Scientist: The surface our nanobody covers is a largely hydrophobic patch of helix and loop on an IS4 family transposase from Rickettsieae.

The target sequence, possibly a single domain, is: MIIAWRVLFLTYIGRYHPSLSCELFYEEVEWKSVYIIAYKKPPPNNAPSIGKINKIIAGFGGFLNRKSDKAPGIKSMWIGLQRLRDFTLPFKTFNSLKTYG

The starting nanobody, numbered sequentially rather than by an antibody scheme, is: EVQLVESGGGLVQPGGSLRLSCAASGSTENTYAKAWYRQAPGKGRELVAGIKSDGELKYADSVKGRFTISRDNAKNTLYLQMNSLRPEDTAVYYCAFLIEKSDGVGADLYWGQGTLVTVSS

This is the structural model for those sequences.
Amino acid sequence: MIIAWRVLFLTYIGRYHPSLSCELFYEEVEWKSVYIIAYKKPPPNNAPSIGKINKIIAGFGGFLNRKSDKAPGIKSMWIGLQRLRDFTLPFKTFNSLKTYG
Amino acid sequence: EVQLVESGGGLVQPGGSLRLSCAASGSTENTYAKAWYRQAPGKGRELVAGIKSDGELKYADSVKGRFTISRDNAKNTLYLQMNSLRPEDTAVYYCAFLIEKSDGVGADLYWGQGTLVTVSS
């Protein structure tokens, strides 16, 4: 379940402090999964900015990114974050158990 | 009003060590995260290390195992211990505090003025 406070906070930071590293706000599995899901390619070595990652996540929720530099709103972020959580939740559980075949 | 003052920068030989300090004044009790960023000439600022209010630590891959972030909440001071320094660590180092607003939504971002670290023979 996505906490409403977290959605508001991440949306705010992406709008007003977009150059901050996304590592302060997202778990490594979360932001790396964004690249695999969105682009089907390996994530970059360095974490992207929160502004950049939020635009990609909001795309999962319908954000079209038609206007350069316009930050996503709360509705697309909410849906996008829910979809990201759905994609990453099994991976987080598996990694926390540290079980490998 | 929060003010941040970095200290501890200087000239050091490759392989050397430095310890940066960031003294904060003003109210910082609702801090979401405290971090060190650096900016080399002609480049953007990049995260070096961060510590979240719950104690979770973050490090850039390029500094893992060499740099250690720590804090002293009683002294309102953030530290960066830099060991095994390399020429590519040369940059102006900035501390940053991200402090949550009292309405529970959003945060204010505060930067220090920076301290220069030069790693050179």

How are the candidates judged?

Colleague: Each is compared with the template, the best design so far. The structures are computed, and every ranking comes from predicted interface scores rather than measured affinities.

Scientist: What happens on changing the binder's leucine 98 to methionine, in CDR3?

Colleague: It ranks far worse. Leu98 nestles against the target's Ile13, Leu20 and Phe25, whereas the methionine candidate has no reliable placement. That cluster may prefer a compact, branched side chain to a long, flexible one.

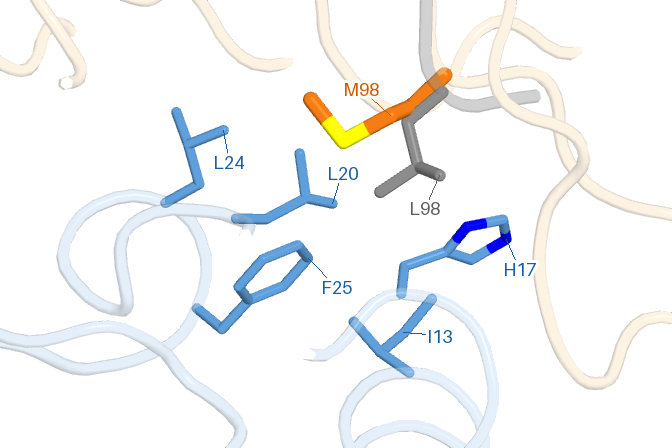
Leucine 98 to methionine, with the old side chain gray, the new one orange and target residues, including Ile13, Leu20 and Phe25, blue. These views use one predicted model apiece and draw its polar contacts as dashes; the text follows the consensus of the predictions, so the two can differ.

Scientist: And lysine 52 to leucine, in CDR2?

Colleague: That ranks much lower. Lys52 only grazes the target's Leu24, yet with leucine the predicted complex becomes uncertain. So faint a contact doesn't explain the loss.

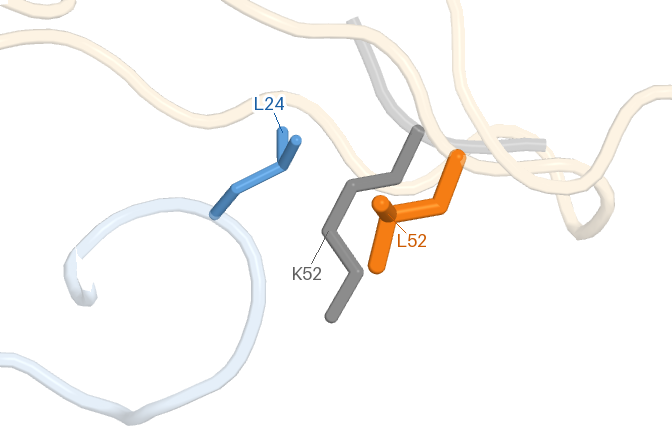
Lysine 52 to leucine, beside target Leu24.

Scientist: What about leucine 98 to phenylalanine?

Colleague: It is far inferior by the score. Leucine's packing against the target's Ile13, Leu20 and Phe25 gives way to no dependable arrangement. The ring is hydrophobic too, but probably the wrong shape.

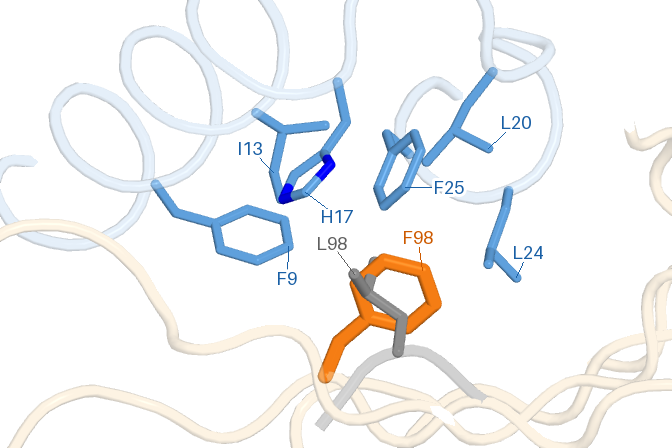
Leucine 98 to phenylalanine, among target Phe9, Ile13, Leu20 and Phe25.

Scientist: How does glycine 106 to aspartate fare, in CDR3?

Colleague: It ranks worse. Gly106 brushes the target's Phe9 and Tyr12. Aspartate rests against Tyr12, and the binder's Tyr37 gains contact with target Leu24, so the contacts don't account for the drop.

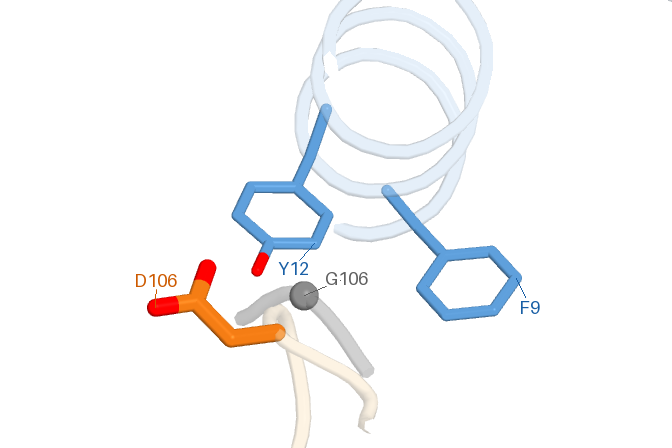
Glycine 106 to aspartate, near target Phe9 and Tyr12.

Scientist: And leucine 109 to phenylalanine, also in CDR3?

Colleague: This candidate ranks far lower. Leu109 lies against the target's His17 and Leu20, and with phenylalanine the binder cannot be placed confidently. That target loop may leave little room for a rigid ring.

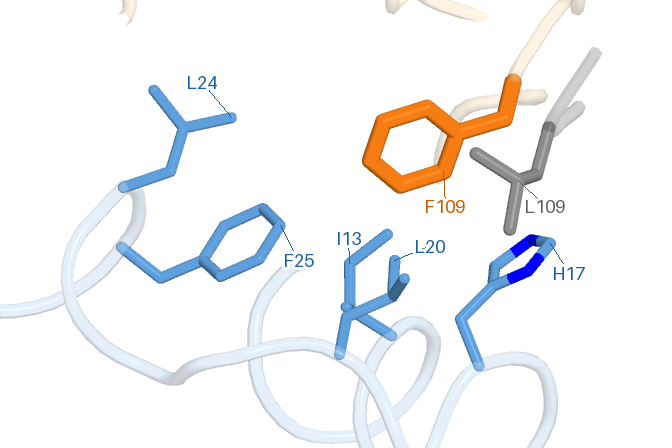
Leucine 109 to phenylalanine, with target residues including His17 and Leu20.

Scientist: What does lysine 52 to threonine do?

Colleague: It ranks much worse. Lysine's glancing contact with target Leu24 gives way to an uncertain complex. Since a small polar replacement and a hydrophobic one both lose, lysine's length or charge may matter.

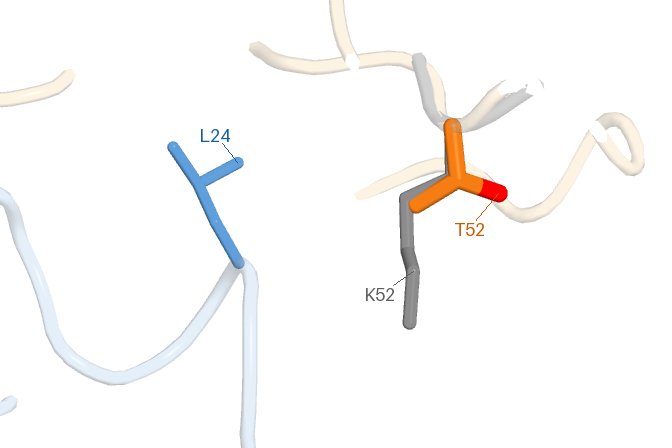
Lysine 52 to threonine, overlaid on the template's pose beside target Leu24.

Scientist: How about alanine 107 to tryptophan, in CDR3?

Colleague: By the score, it is greatly inferior. Ala107 touches the target's Phe9 and hydrogen-bonds through its backbone to His17, while tryptophan yields no trustworthy pose. With the backbone so close, a bulky side chain probably cannot fit.

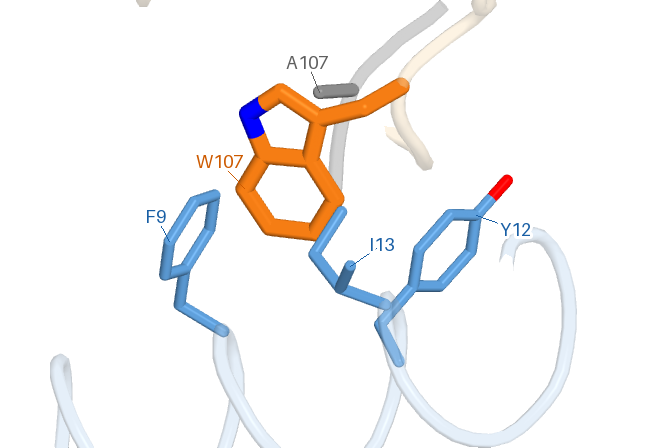
Alanine 107 to tryptophan, near target Phe9, Tyr12 and Ile13.

Scientist: And leucine 98 to proline?

Colleague: That ranks far below the template, with no convincing pose. Proline likely lacks leucine's reach toward the target's Ile13, Leu20 and Phe25, and may distort the CDR3 backbone.

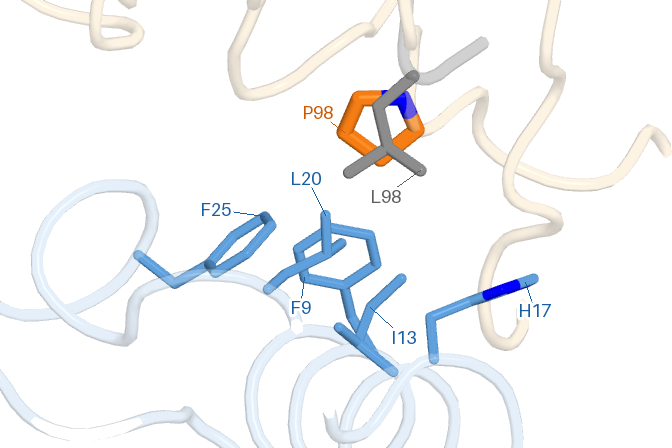
Leucine 98 to proline, with target residues including Ile13, Leu20 and Phe25.

Scientist: What comes of tyrosine 32 to isoleucine, in CDR1?

Colleague: It ranks far worse. Tyr32 meets the target's Phe9 and Phe25 and hydrogen-bonds to the backbone of Leu24. Isoleucine offers neither ring nor hydroxyl, and either loss could explain why the binder's position becomes doubtful.

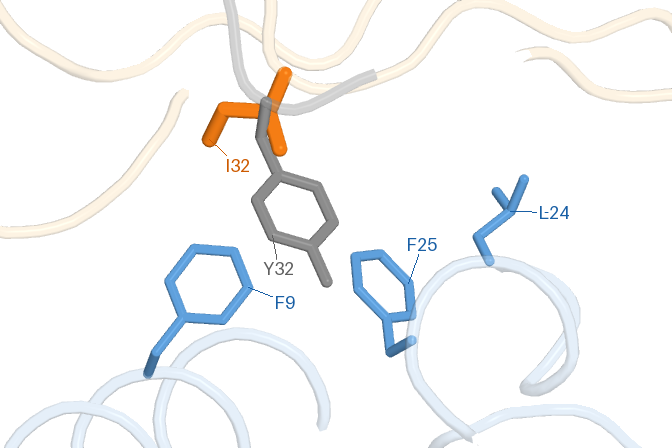
Tyrosine 32 to isoleucine, beside target Phe9, Leu24 and Phe25.

Scientist: How does glycine 106 to glutamate fare?

Colleague: It ranks better and becomes the template. Where glycine skimmed the target's Phe9 and Tyr12, Glu106 leans on Tyr12. Aspartate reaches that ring too and ranks worse, so neither contact nor charge alone explains the gain. Perhaps the extra methylene permits packing while keeping the carboxylate in water.

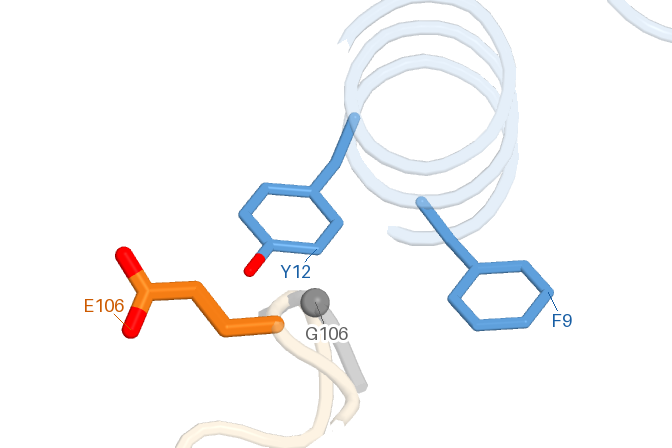
Glycine 106 to glutamate, near target Phe9 and Tyr12.

Scientist: With Glu106 carried forward, what about lysine 58 to arginine, in CDR2?

Colleague: It ranks about level, so lysine stays. In this template Lys58 only brushes the target's Glu23 and Tyr26. Arginine lies against Glu23 and hydrogen-bonds to its backbone, without evident benefit.

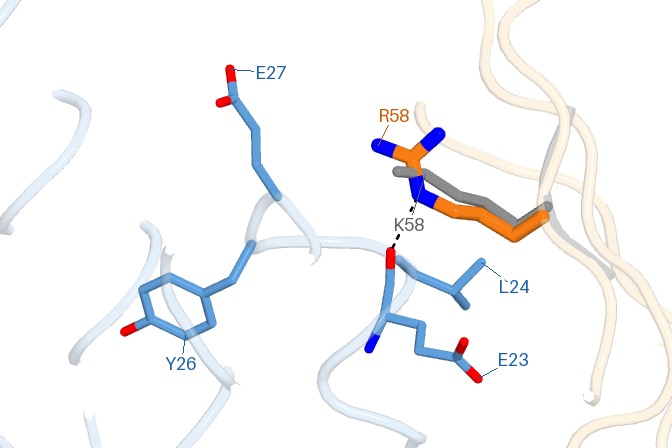
Lysine 58 to arginine, near target Glu23, Leu24, Tyr26 and Glu27.

Scientist: And valine 105 to isoleucine, in CDR3?

Colleague: The ranking is essentially unchanged, and valine is kept. Val105 contacts the target's Trp5 and Leu8. Isoleucine retains only Leu8, and the binder's Leu47 loses contact with target Glu23. Either branched hydrophobic residue seems adequate beside this helix.

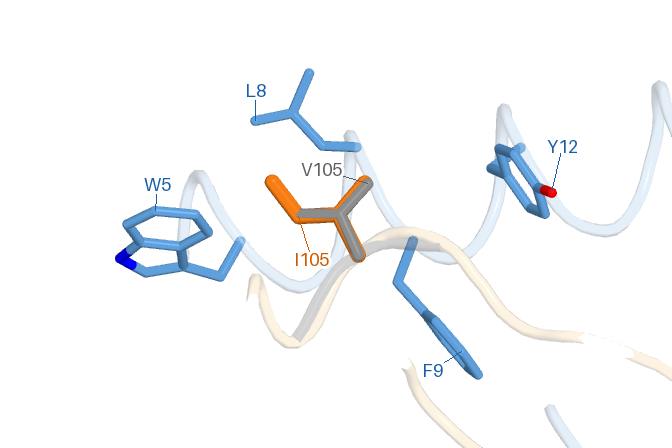
Valine 105 to isoleucine, with target residues including Trp5 and Leu8.

Scientist: What happens with lysine 101 to proline, in CDR3?

Colleague: It ranks much lower. Lys101 touches target Tyr12 in the starting design but has no lasting contact in this template. Proline nonetheless leaves the complex uncertain, possibly because it restricts the loop's shape.

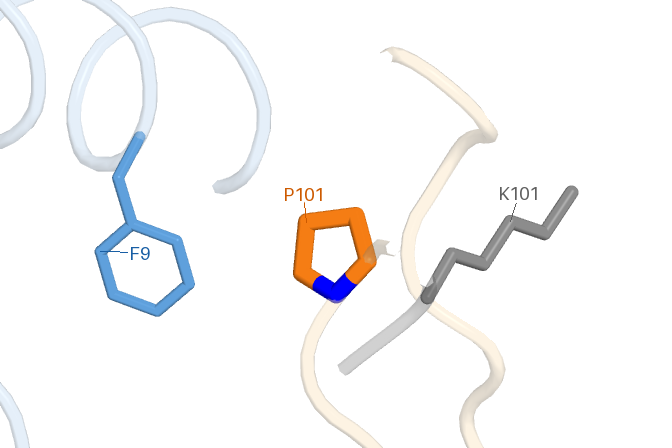
Lysine 101 to proline, overlaid on the template's pose near target Phe9.

Scientist: And leucine 98 to phenylalanine, on the current template?

Colleague: Again it is far inferior by the score. Leu98 still sits against the target's Ile13, Leu20 and Phe25, and phenylalanine still gives no reliable placement. Glu106 does not rescue it.

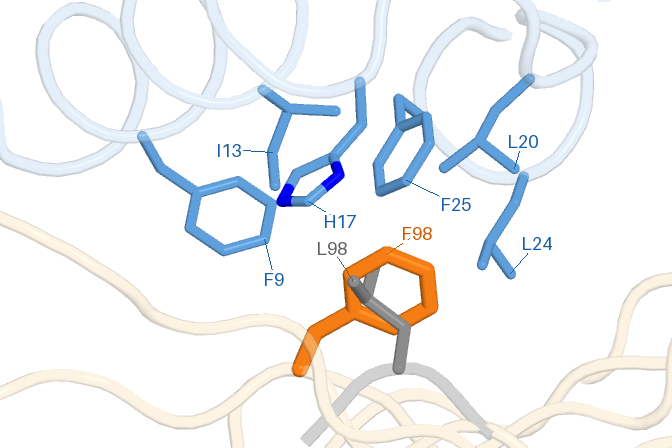
Leucine 98 to phenylalanine, amid target Phe9, Ile13, Leu20 and Phe25.

Scientist: How about glutamate 56 to serine, in CDR2?

Colleague: It roughly ties with the template and isn't kept. Neither residue holds a steady contact with the target, which may explain the tolerance. The binder's Leu47 again loses target Glu23, at no apparent cost.

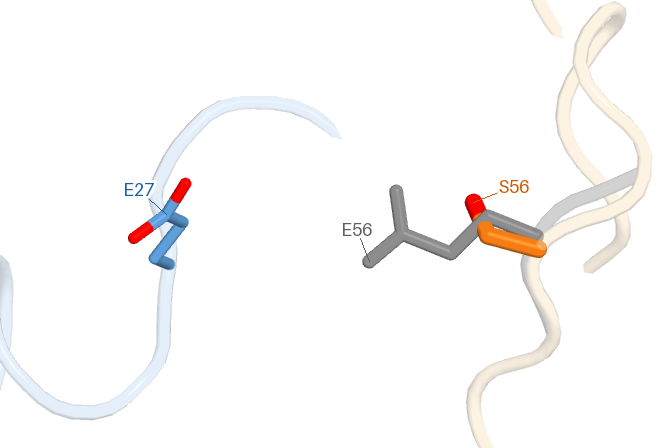
Glutamate 56 to serine, near target Glu27.

Scientist: What does alanine 35 to methionine do, in CDR1?

Colleague: It ranks higher and becomes the template. Ala35 scarcely reaches the target's Leu24, whereas Met35 packs against it, plausibly filling a hydrophobic gap. The binder's Lys52 also gains a hydrogen bond to that leucine's backbone, while binder Trp111 loses contact with target Leu20.

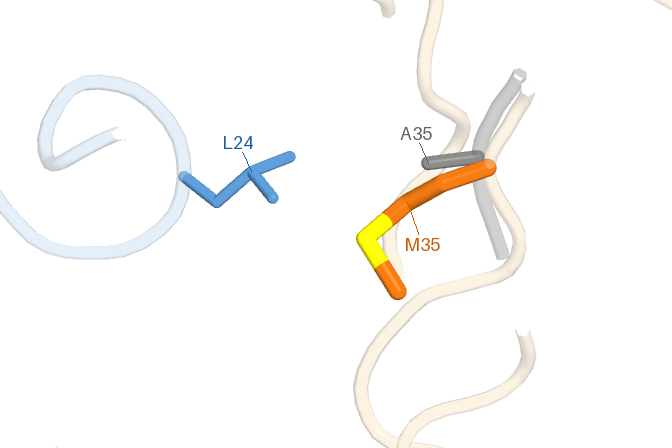
Alanine 35 to methionine, beside target Leu24.

Scientist: Which design is best overall?

Colleague: The one combining glycine 106 to glutamate with alanine 35 to methionine. It ranks far better than the start, and its predicted interface is confident.

Its sequence is: EVQLVESGGGLVQPGGSLRLSCAASGSTENTYAKMWYRQAPGKGRELVAGIKSDGELKYADSVKGRFTISRDNAKNTLYLQMNSLRPEDTAVYYCAFLIEKSDGVEADLYWGQGTLVTVSS

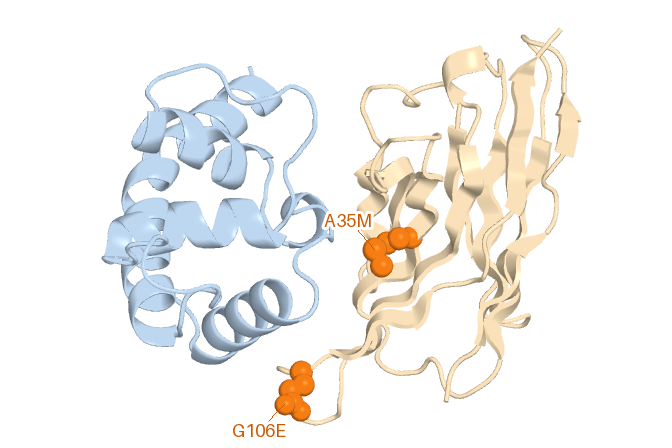
The whole final complex, with the target pale blue, the binder pale orange and the changed side chains, Met35 and Glu106, as orange spheres.

Scientist: So what does this target want from a binder?

Colleague: The predictions favor closely fitted hydrophobic side chains: Leu98 against the target's Ile13, Leu20 and Phe25, Leu109 against its His17 and Leu20, and Met35 against its Leu24. They favor aromatic Tyr32 beside the target's Phe9 and Phe25, and glutamate over aspartate or glycine at binder position 106, beside target Tyr12. The binder's Tyr32, Lys52 and framework Tyr37 add hydrogen bonds to the target's backbone, though Tyr37 is untested.

Binder positions 56, 58 and 105 tolerate the changes tried. Elsewhere, the predictions favor keeping Tyr32, Lys52 and Leu98, and avoiding bulky rings at 98, 107 and 109 and proline at 98 and 101.